Antibody recognition of an SRPBCC domain-containing protein from Synechococcus

The most distinctive residue of this site is an arginine on a helix, a long side chain with a full positive charge, and a histidine on the same helix lies close by. Around them run loops rich in glycine and proline, and beyond the loops lie strands lined with threonine, glutamine and asparagine, along with a glutamate. The target is an SRPBCC domain-containing protein from an unclassified Synechococcus, and the binder is an antibody Fv. Structures and binding effects here are all calculated; none has been measured.

Target sequence: MTISLQHSINVNASPATVYQALTNLDQIARWHCGQVNGEVAIGQTLTLESDEGPTFTWTTRELIPSSKIVQQCTQGPGSSTGKALTFQLRESGQHTSIELSHDGWDPADPHLPRCNTHWGHVLHRLKAYVDQ
Starting Fv, heavy chain then light chain: VH: EVQLQQSGPELVQPGASVKISCKTSGYTFTDLYMHWVKQSHGKSLEWIGGIIVKFGYASYKQSFKDKATLTVDKSSSTAYMELNSLTSEDSAVYYCATQDYTYWGQGTLVTVSA VL: DILLTQSPAILSVSPGERVSFSCRASQSVRFYLHWFQQRINGSPRLLIEYDDILGSGIPSRFSGSGSGTDFTLTINSVESEDIADYYCQQLFKKPYTFGSGTKLEIK

The predicted pose of the binder on its target:
């Protein structure tokens, strides 16, 4: 049996603005705090090297403008390789609700708590960027 | 089975260059970030740099920036490290390793003769 | 650069004894610390990833613990096959530095 890591955050920006922050490399480079290489497009690879912390390589599997991004980890820390990361964007009044799901986890995986903390940190970085 | 197979030992003269290969199997090579590590005789390990295989983009420890050049050949699933202007201080065993350090090459001994 | 200080340089123990290896970082690396074993003429082997997580295929007699700056590798009951050099490495911030190593000897 597998579970999903799930996070939710509200931001003061439109879904289109959030979508661009997650898919446009120049924007990702501004808030990621590290090296950003590649492309966010179906079948294409994105590599994110943190200044402090982990490196991930993602292949984008699904893009629905202003709504959904699905990326599969092709190389990452701990047990991340092979797992899918989903961002779902939903307009909620004057805000956007961003729901993150990192799927396919064994509940007993010792990497799970640290991965959980990692995604919380990432979402707050994104919020700080898009709220300005 | 995942394997990183490095090229054999090199005996070279000072001032020469050497190019070490690291051939991968059992992986999708373009998914890798590959590290290179130096170990001088009787000394600890030292990170040289790493390369994003998909794009060929390398980063280096500052002390190796002018010494080492990391490249890849995607068609042969092989990563390379070239060391230039060799001195006796470059005599060491050199390793390649995967991003998570789970898999290491067997090491390549480089000996710079006087 | 983040300096990793390993102590002692040499540990000499009898088979079956409990042994601990120390690694101290010059600044917090959070949990981004790995431990490696290197037998004579061998490549480094990942023992512990991310402070305290046992590497794949590594015997349960190995364990890790840490506090962000002070890290310990422990072998609960040393076996003769554990004769090796042991290294810590931080993966928090480039360059990814290693400690100077601790040699384990069996009396």
């Amino acid at each position: 049996m597998t579970i999903s890591l799930q996070h939710s955050i509200n931001v003061n920006a439109s879904p289109a603005t959030v979508y661009q922050a997650l898919t446009n490399l120049d924007q990702i480079a501004r808030w990621h705090c590290g090296q950003v290489n590649g492309e966010v497009a179906i079948g294409q690879t994105l590599t994110l090297e943190s200044d402090e912390g982990p490196t991930f390589t993602w292949t984008t599997r699904e893009l629905i403008p202003s709504s959904k991004i699905v990326q599969q980890c092709t190389q990452g820390p701990g047990s991340s390789t092979g797992k899918a990361l989903t961002f779902q964007l939903r307009e909620s009044g004057q805000h956007t609700s961003i729901e993150l799901s990192h799927d396919g986890w064994d509940p007993a995986d010792p990497h799970l708590p640290r991965c959980n903390t990692h995604w919380g940190h990432v979402l707050h970085r994104l919020k700080a960027y898009v709220d300005q | 089975e995942v394997q990183l197979q490095q090229s054999g030992p090199e005996l070279v003269q000072p001032g020469a260059s050497v190019k070490i290969s690291c051939k991968t199997s059992g992986y999708t090579f373009t998914d890798l970030y590959m590290h290179w590590v130096k170990q001088s005789h009787g000394k600890s390990l030292e990170w040289i740099g790493g390369i994003i295989v998909k794009f060929g983009y390398a980063s280096y420890k500052q002390s190796f920036k002018d010494k080492a050049t990391l490249t890849v050949d995607k068609s042969s699933s092989t990563a390379y490290m070239e060391l230039n202007s060799l001195t006796s201080e470059d005599s060491a065993v050199y390793y390649c390793a995967t991003q998570d350090y789970t898999y290491w090459g067997q090491g390549t001994l480089v000996t710079v003769s006087a | 650069d983040i300096l990793l200080t390993q102590s002692p340089a040499i540990l000499s123990v009898s088979p079956g004894e409990r042994v601990s290896f120390s690694c101290r970082a010059s600044q917090s690396v959070r949990f981004y610390l790995h431990w490696f074993q290197q037998r004579i003429n061998g490549s480094p082997r990942l023992l512990i990833e991310y402070d305290d997580i046992l590497g794949s295929g590594i015997p349960s007699r190995f364990s890790g613990s840490g506090s962000g700056t002070d890290f310990t590798l422990t072998i609960n009951s040393v076996e003769s096959e554990d004769i090796a050099d042991y290294y810590c490495q931080q993966l928090f911030k480039k360059p990814y530095t290693f400690g100077s190593g601790t040699k384990l000897e069996i009396k």

We write HC for the heavy chain and LC for the light chain, and number residues sequentially along each chain as shown. The arginine is the target's R114 and the histidine its H111. In the starting model the light chain covers this helix: LC D51 and LC D52 form salt bridges with R114, LC F31 rests against it, and LC Y50 reaches both helix residues. LC K93 and LC K94 pair with the target's acidic E52 and E49. The heavy chain lies over the strands, with HC I52, K54, F55 and Y57 near N37, T45 and T47, and HC Q99 beside T55 and Q75. The starting Fv is the first parent sequence, and each variant below is compared with the parent of its moment.

The first variant carries one replacement in CDR-L2, LC Y50S, and it is predicted to bind far worse. The parent sequence stays as it is. In the parent, Y50 lies against P77 and H111, its side chain hydrogen-bonds to the backbone of G78, and its own backbone hydrogen-bonds to R114. With serine, the model no longer places the complex reliably, so we cannot list which contacts survive. A likely reason is that serine is small and has no aromatic ring to cover proline and histidine.

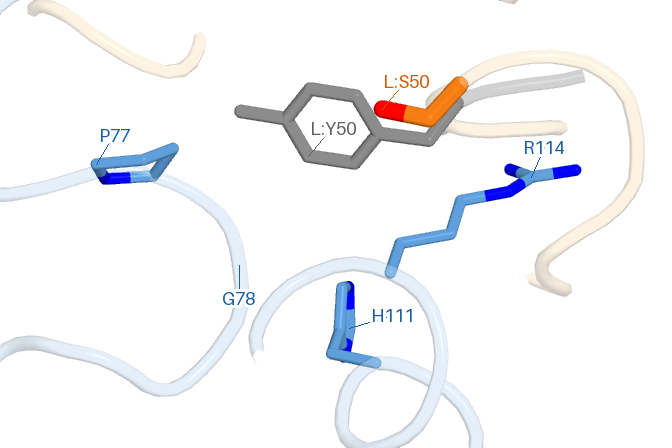
Close-up of LC Y50S with the target's P77, G78, H111 and R114; the old side chain is gray, the new one orange and the target's residues blue. These views use one predicted model apiece and draw its polar contacts as dashes; the text counts only contacts that most of the models share.

Next come two light-chain replacements together, F31K in CDR-L1 and D52W in CDR-L2. This F31K/D52W variant is also predicted to bind far worse, and neither change is kept. In the parent, F31 rests against R114 and D52 holds the same arginine through a salt bridge. The new model is too uncertain to show where K31 and W52 go. Charge offers a plausible explanation: the pair adds a positive side chain near a positive arginine and removes a negative one. We cannot say which replacement matters more.

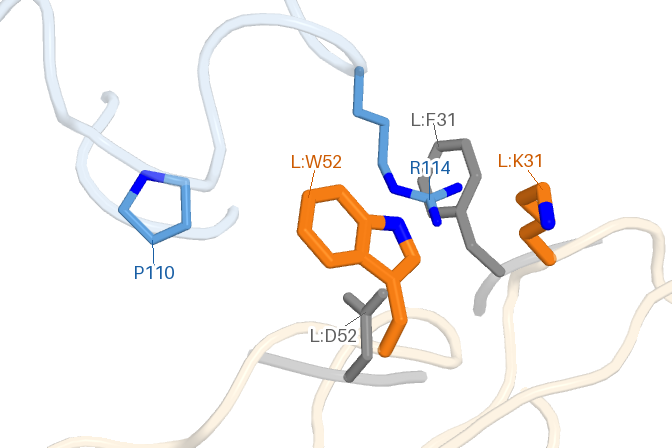
Close-up of LC D52W and LC F31K with the target's P110 and R114.

LC F31W/E49T pairs another change in CDR-L1 with one in the light-chain framework. The modelled interface neither improves nor deteriorates to any real degree, and the parent sequence is retained. W31 still covers R114 and now also reaches T117. At the other position, the parent's LC E49 hydrogen-bonds to H111, while T49 only grazes it. Elsewhere, HC Y27 gains a hydrogen bond to the backbone of T74. Perhaps the wider aromatic surface offsets the weaker contact with the histidine, but the two effects are not separated.

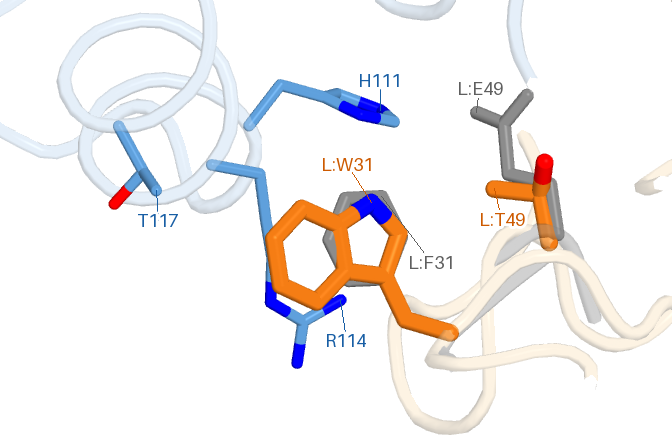
Close-up of LC F31W and LC E49T with the target's H111, R114 and T117.

One replacement in each chain follows: HC F55Q in CDR-H2 and LC F92Y in CDR-L3. Predicted binding is about level with the parent, which remains in place. Q55 keeps its contact with N37 and G38 but loses T45. Y92 stays against the target's E52, keeps the backbone-to-backbone hydrogen bond with G53, and adds a hydrogen bond to E52. HC Y33 also gains a backbone hydrogen bond to Q75. Tyrosine keeps the aromatic ring and adds a polar group, which may balance what glutamine gives up at position 55.

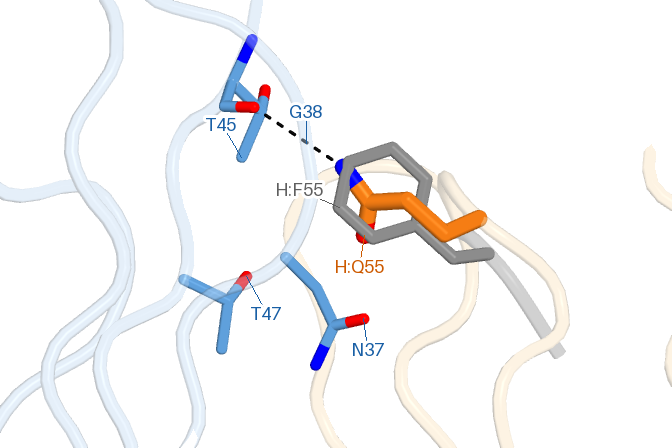
Close-up of HC F55Q with the target's N37, G38, T45 and T47.

HC Q99N/LC F92T changes the tips of both third loops, CDR-H3 and CDR-L3. It is predicted to bind far worse and is set aside. In the parent, the side chain of Q99 hydrogen-bonds to the backbone of T55 and lies against T55 and Q75, while F92 covers the target's E52 and pairs with G53 through the backbone. The model of the variant gives no dependable placement for either new residue. Asparagine is polar like glutamine but shorter, and threonine is not aromatic, so either change could plausibly be responsible.

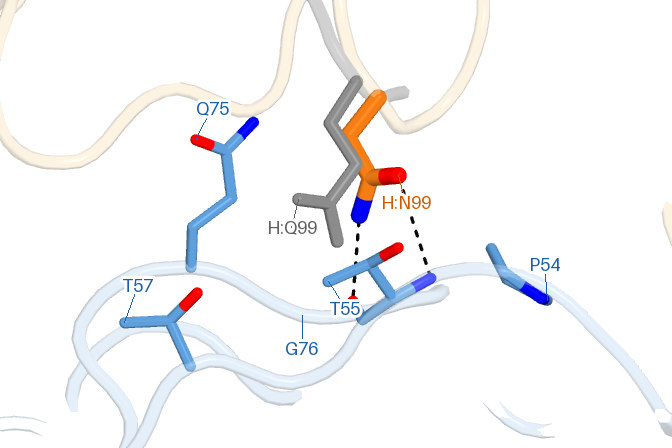
Close-up of HC Q99N with the target's P54, T55, T57, Q75 and G76.

In LC D52E/F92K, both replacements are in the light chain, in CDR-L2 and CDR-L3. The modelled interface deteriorates severely, and the parent sequence carries on unchanged. This result deserves a pause, because charge alone would not forecast it. Glutamate keeps the negative charge that D52 offers to R114, and lysine brings a positive charge toward the target's E52. Yet the complex is not placed with any confidence, and the contacts do not explain why. Losing the aromatic ring at position 92 is one possible factor.

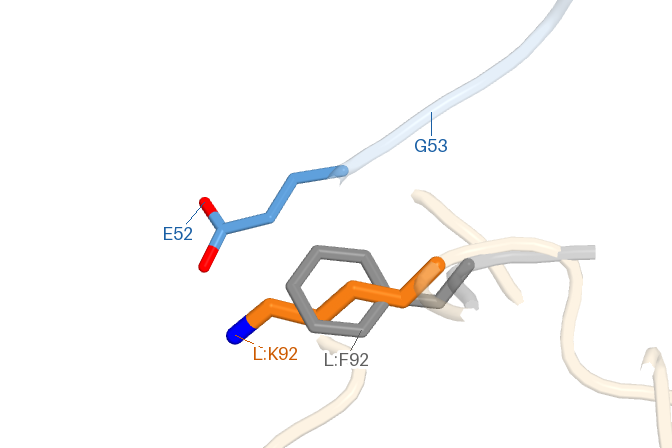
Close-up of LC F92K with the target's E52 and G53.

HC Q99G/LC F92Y returns to the two third loops. It is predicted to bind worse, though not drastically so, and the parent stays. Y92 again contacts the target's E52, with the added hydrogen bond, and keeps its backbone pairing with G53. G99, by contrast, is left with only a faint contact to Q75, and the hydrogen bond to T55 is gone. HC Y33 trades its hydrogen bond to the target's E49 for a backbone one to Q75. Since F92Y came with no clear loss in the earlier pairing with HC F55Q, suspicion falls on glycine, which has no side chain to offer. That is an inference, because Q99G is not tested alone.

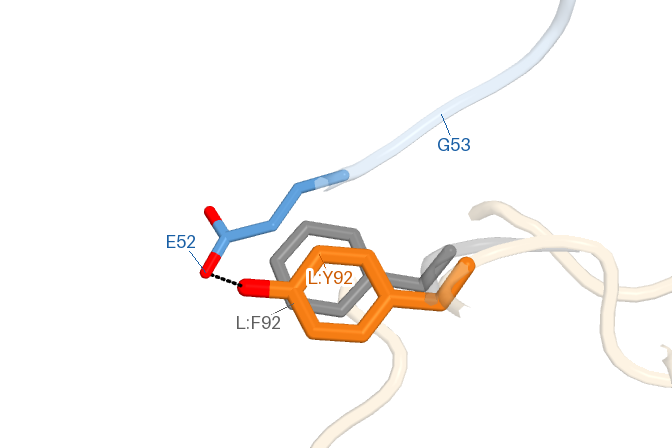
Close-up of LC F92Y with the target's E52 and G53.

Now take HC Q99I, in CDR-H3, together with LC I53L, in CDR-L2. The variant is predicted to bind far worse and is not adopted. Isoleucine is bulky enough to fill space but cannot hydrogen-bond through its side chain, as Q99 does to the backbone of T55. LC I53 rests on P110 and H111 in the parent, and leucine is a close relative in size and character. The polar loss at position 99 is therefore the likelier problem, but the model is too uncertain to confirm it.

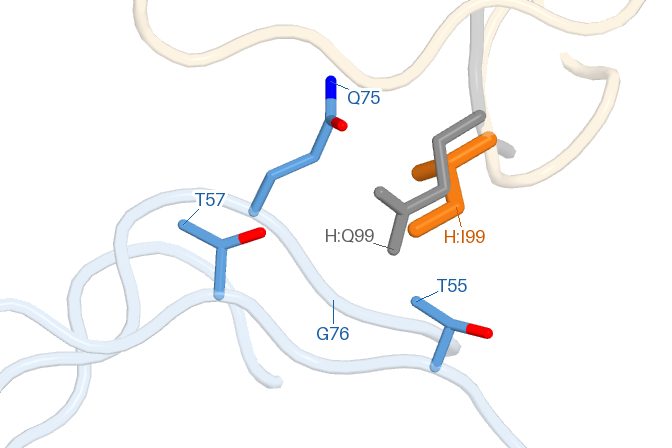
Close-up of HC Q99I with the target's T55, T57, Q75 and G76.

LC F31L/Y50T alters two light-chain positions that both face the helix. Predicted binding again falls far below the parent, which is kept. Both replacements swap an aromatic residue for one without a ring, at positions that meet R114 and, for Y50, also P77, G78 and H111. No reliable arrangement emerges from the model. The result agrees with Y50S in suggesting that position 50 needs its ring, although F31L may contribute here.

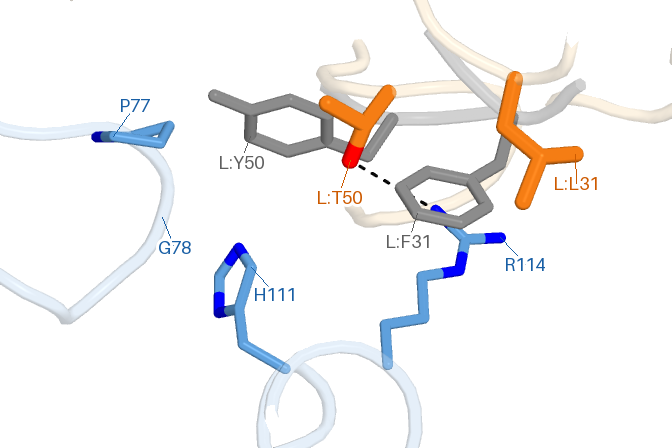
Close-up of LC Y50T and LC F31L with the target's P77, G78, H111 and R114.

HC F55I/Y57F places both replacements in CDR-H2, over the strands. It is predicted to bind about as well as the parent, so neither is carried forward. I55 keeps N37 but loses G38 and T45. F57 keeps the contact with N37 that Y57 makes, so the tyrosine's hydroxyl seems to matter little here. HC K54 meanwhile gains a hydrogen bond to the backbone of G43, which may help make up for the smaller side chain at 55.

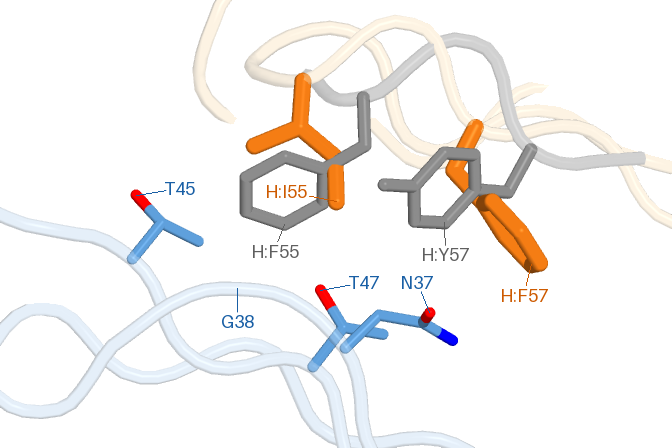
Close-up of HC F55I and HC Y57F with the target's N37, G38, T45 and T47.

HC I52E/LC I53V combines a change in CDR-H2 with one in CDR-L2. The variant is predicted to bind worse, and the parent sequence stands. V53 keeps both of its neighbours, P110 and H111. On the heavy chain, the new glutamate keeps T47 but loses N37, and HC F55 also comes away from N37. HC Y33 gives up its hydrogen bond to the target's E49 for a backbone one to Q75, while HC K54 gains a hydrogen bond to T45. A negative charge brought in near the target's own E49 is a plausible cause, though the pair is only tested together.

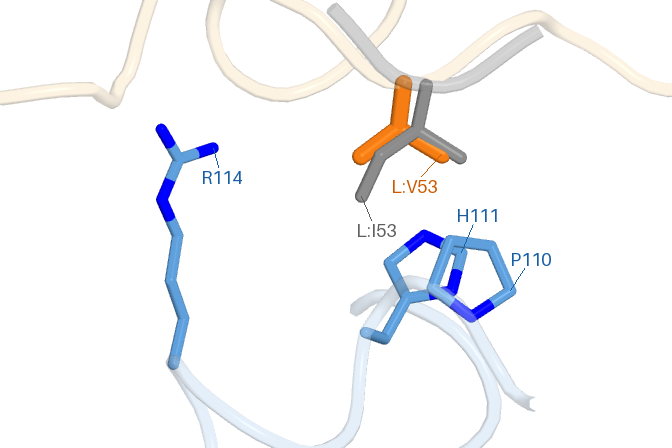
Close-up of LC I53V with the target's P110, H111 and R114.

HC K54R is a single replacement in CDR-H2. The modelled interface improves, and arginine 54 becomes part of the new parent sequence. The parent's lysine lies against T45; arginine keeps that contact and adds a hydrogen bond to it. Both side chains are positive, but arginine is larger and has more groups able to hydrogen-bond, which probably helps beside a threonine. As nothing else changes, the predicted gain belongs to this replacement.

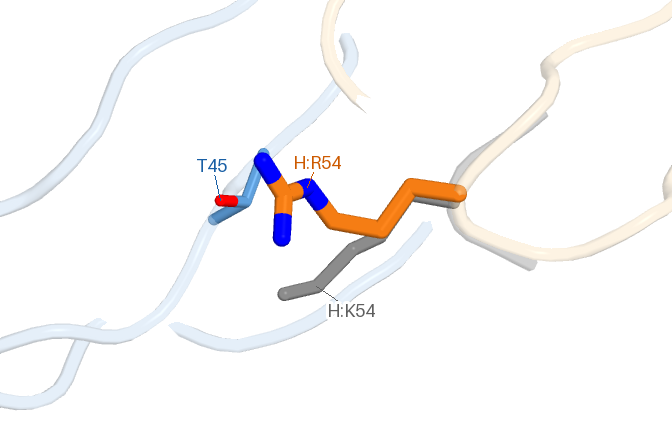
Close-up of HC K54R with the target's T45.

On this new parent, HC Y57W in CDR-H2 is paired with LC Y50V in CDR-L2. Binding is predicted to be far worse, and the parent is unchanged. Valine, like serine and threonine, lacks the ring that Y50 sets against P77 and H111, and its side chain cannot hydrogen-bond to G78. The model gives no clear picture of the complex, so the effect of W57 stays unknown.

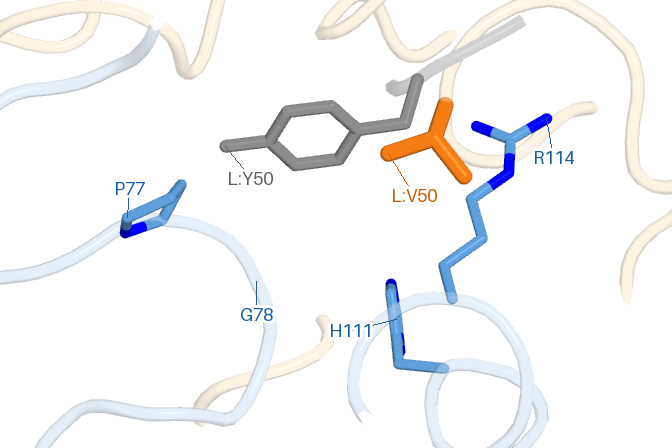
Close-up of LC Y50V with the target's P77, G78, H111 and R114.

HC I52S/Q99K changes CDR-H2 and CDR-H3 at once. The result is predicted to bind worse, and neither residue is kept. In the current parent, I52 rests against T47 and the target's E49, whereas S52 hardly reaches them. K99 loses the hydrogen bond to the T55 backbone and has only slight contact with Q75 and T81. HC Y33 gains contact with the target's E49 and a backbone hydrogen bond to Q75, but HC Y27 loses its own bond to Q75. Serine is probably too small to replace isoleucine's greasy surface, and lysine does not stand in for glutamine.

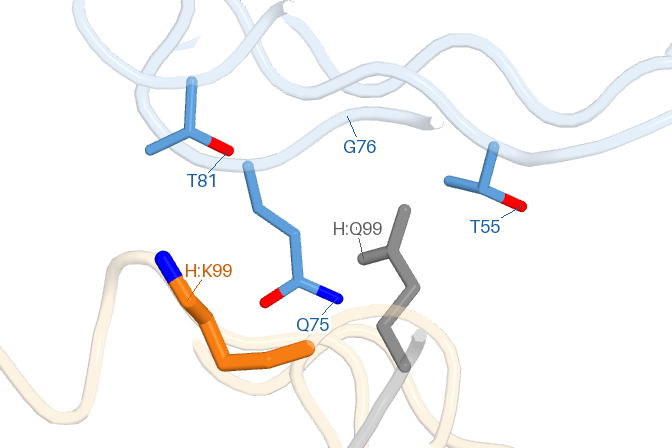
Close-up of HC Q99K with the target's T55, Q75, G76 and T81.

HC S59Y, in CDR-H2, comes with LC Y50Q, in CDR-L2. This variant is predicted to bind far worse, and the parent is retained. S59 has only a marginal contact with the target's E49 to begin with. Glutamine at LC 50 is polar and fairly long, yet has no ring, so size and polarity do not appear to be enough there. The uncertain model leaves open what Y59 does.

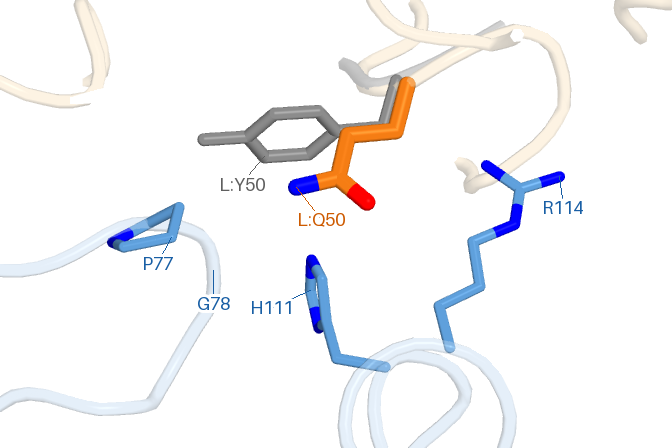
Close-up of LC Y50Q with the target's P77, G78, H111 and R114.

HC F55W/D100E enlarges one side chain in CDR-H2 and another in CDR-H3. It is predicted to bind better, and both replacements enter the parent sequence. W55 covers the same three residues as F55 did: N37, G38 and T45. D100 has no lasting contact with the target, while E100 rests against P77. More aromatic surface at 55 and a longer reach at 100 could each help; the variant does not divide the credit.

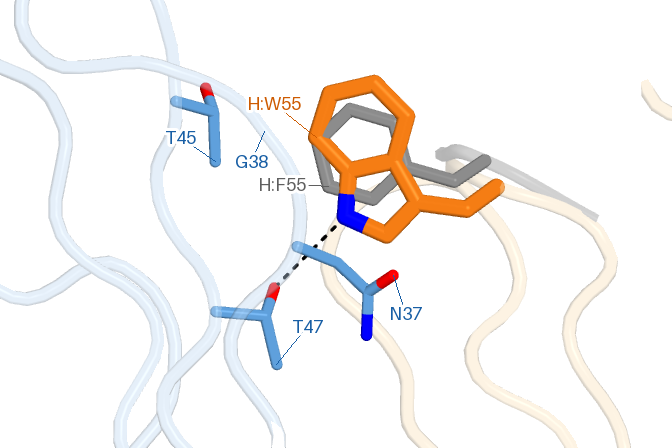
Close-up of HC F55W with the target's N37, G38, T45 and T47.

HC Y57K/LC F31D puts a charged residue in CDR-H2 and another in CDR-L1. The modelled interface improves again, and both replacements join the parent sequence. K57 gives up the contact with N37 and hydrogen-bonds to Q35. D31 stays against R114, as F31 did, and adds a salt bridge. HC Y33 loses its hydrogen bond to the target's E49, evidently a tolerable cost. Opposite charges attract, so D31 suits R114 where lysine would not, but Y57K may share in the gain.

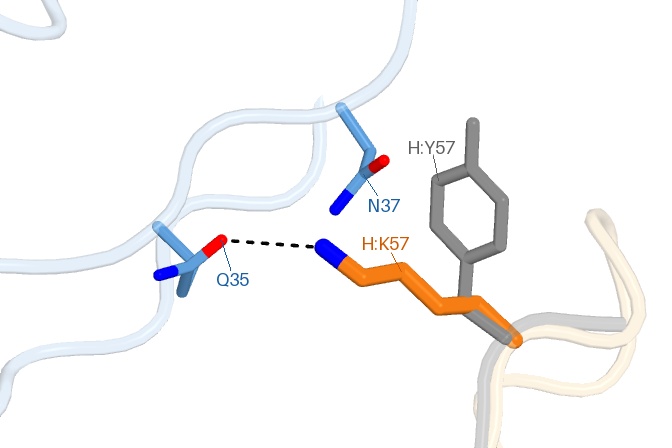
Close-up of HC Y57K with the target's Q35 and N37.

This last parent is the best design overall, and it is predicted to bind far better than the starting Fv. It differs from the start by HC K54R, F55W, Y57K and D100E, and by LC F31D.

Final Fv, heavy chain then light chain: VH: EVQLQQSGPELVQPGASVKISCKTSGYTFTDLYMHWVKQSHGKSLEWIGGIIVRWGKASYKQSFKDKATLTVDKSSSTAYMELNSLTSEDSAVYYCATQEYTYWGQGTLVTVSA VL: DILLTQSPAILSVSPGERVSFSCRASQSVRDYLHWFQQRINGSPRLLIEYDDILGSGIPSRFSGSGSGTDFTLTINSVESEDIADYYCQQLFKKPYTFGSGTKLEIK

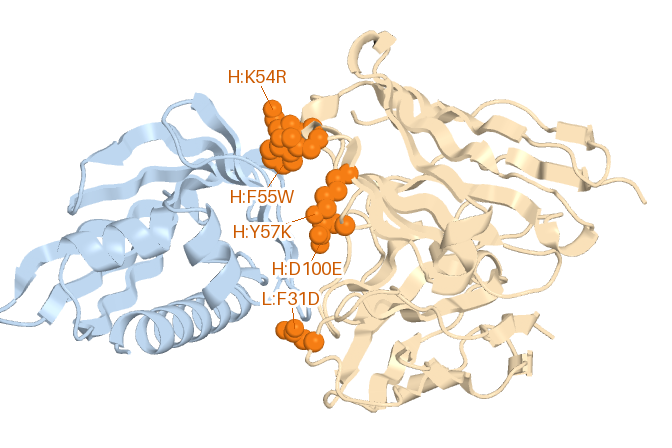
The whole final complex, with the target pale blue, the binder pale orange, and the side chains that differ from the start shown as orange spheres.

What does this target want from a binder? Around R114 the predictions favor negative charge. LC D52 holds it by a salt bridge throughout the parents, and LC D31 adds another in the final model. An aromatic residue at LC 31 is acceptable, but lysine there is best avoided. LC Y50 is the clearest requirement: serine, threonine, valine and glutamine all accompany severe predicted losses, and serine does so alone. Keep the tyrosine, with its ring against the helix.

At the acidic edge, LC K93 and LC K94 pair with the target's E52 and E49; they are never varied, so their value is inferred from contacts. LC 92 appears to prefer an aromatic residue, since tyrosine is tolerated while threonine and lysine occur only in much weaker variants, each with a second change.

Over the strands, the predictions favor a greasy residue at HC 52, arginine at HC 54 and a broad aromatic at HC 55, although smaller side chains at 55 are tolerated. HC K57 can reach Q35, and HC E100 can reach P77, but each arrives with a partner and its own share is unsettled. HC Q99 should stay: asparagine, glycine, isoleucine and lysine all appear in weaker variants, always alongside another replacement. In short, the predictions favor negative charge and a tyrosine at the helix, positive charge facing the target's glutamates, and broad contact over the strands. They warn against removing the ring at LC 50 or placing positive charge beside R114.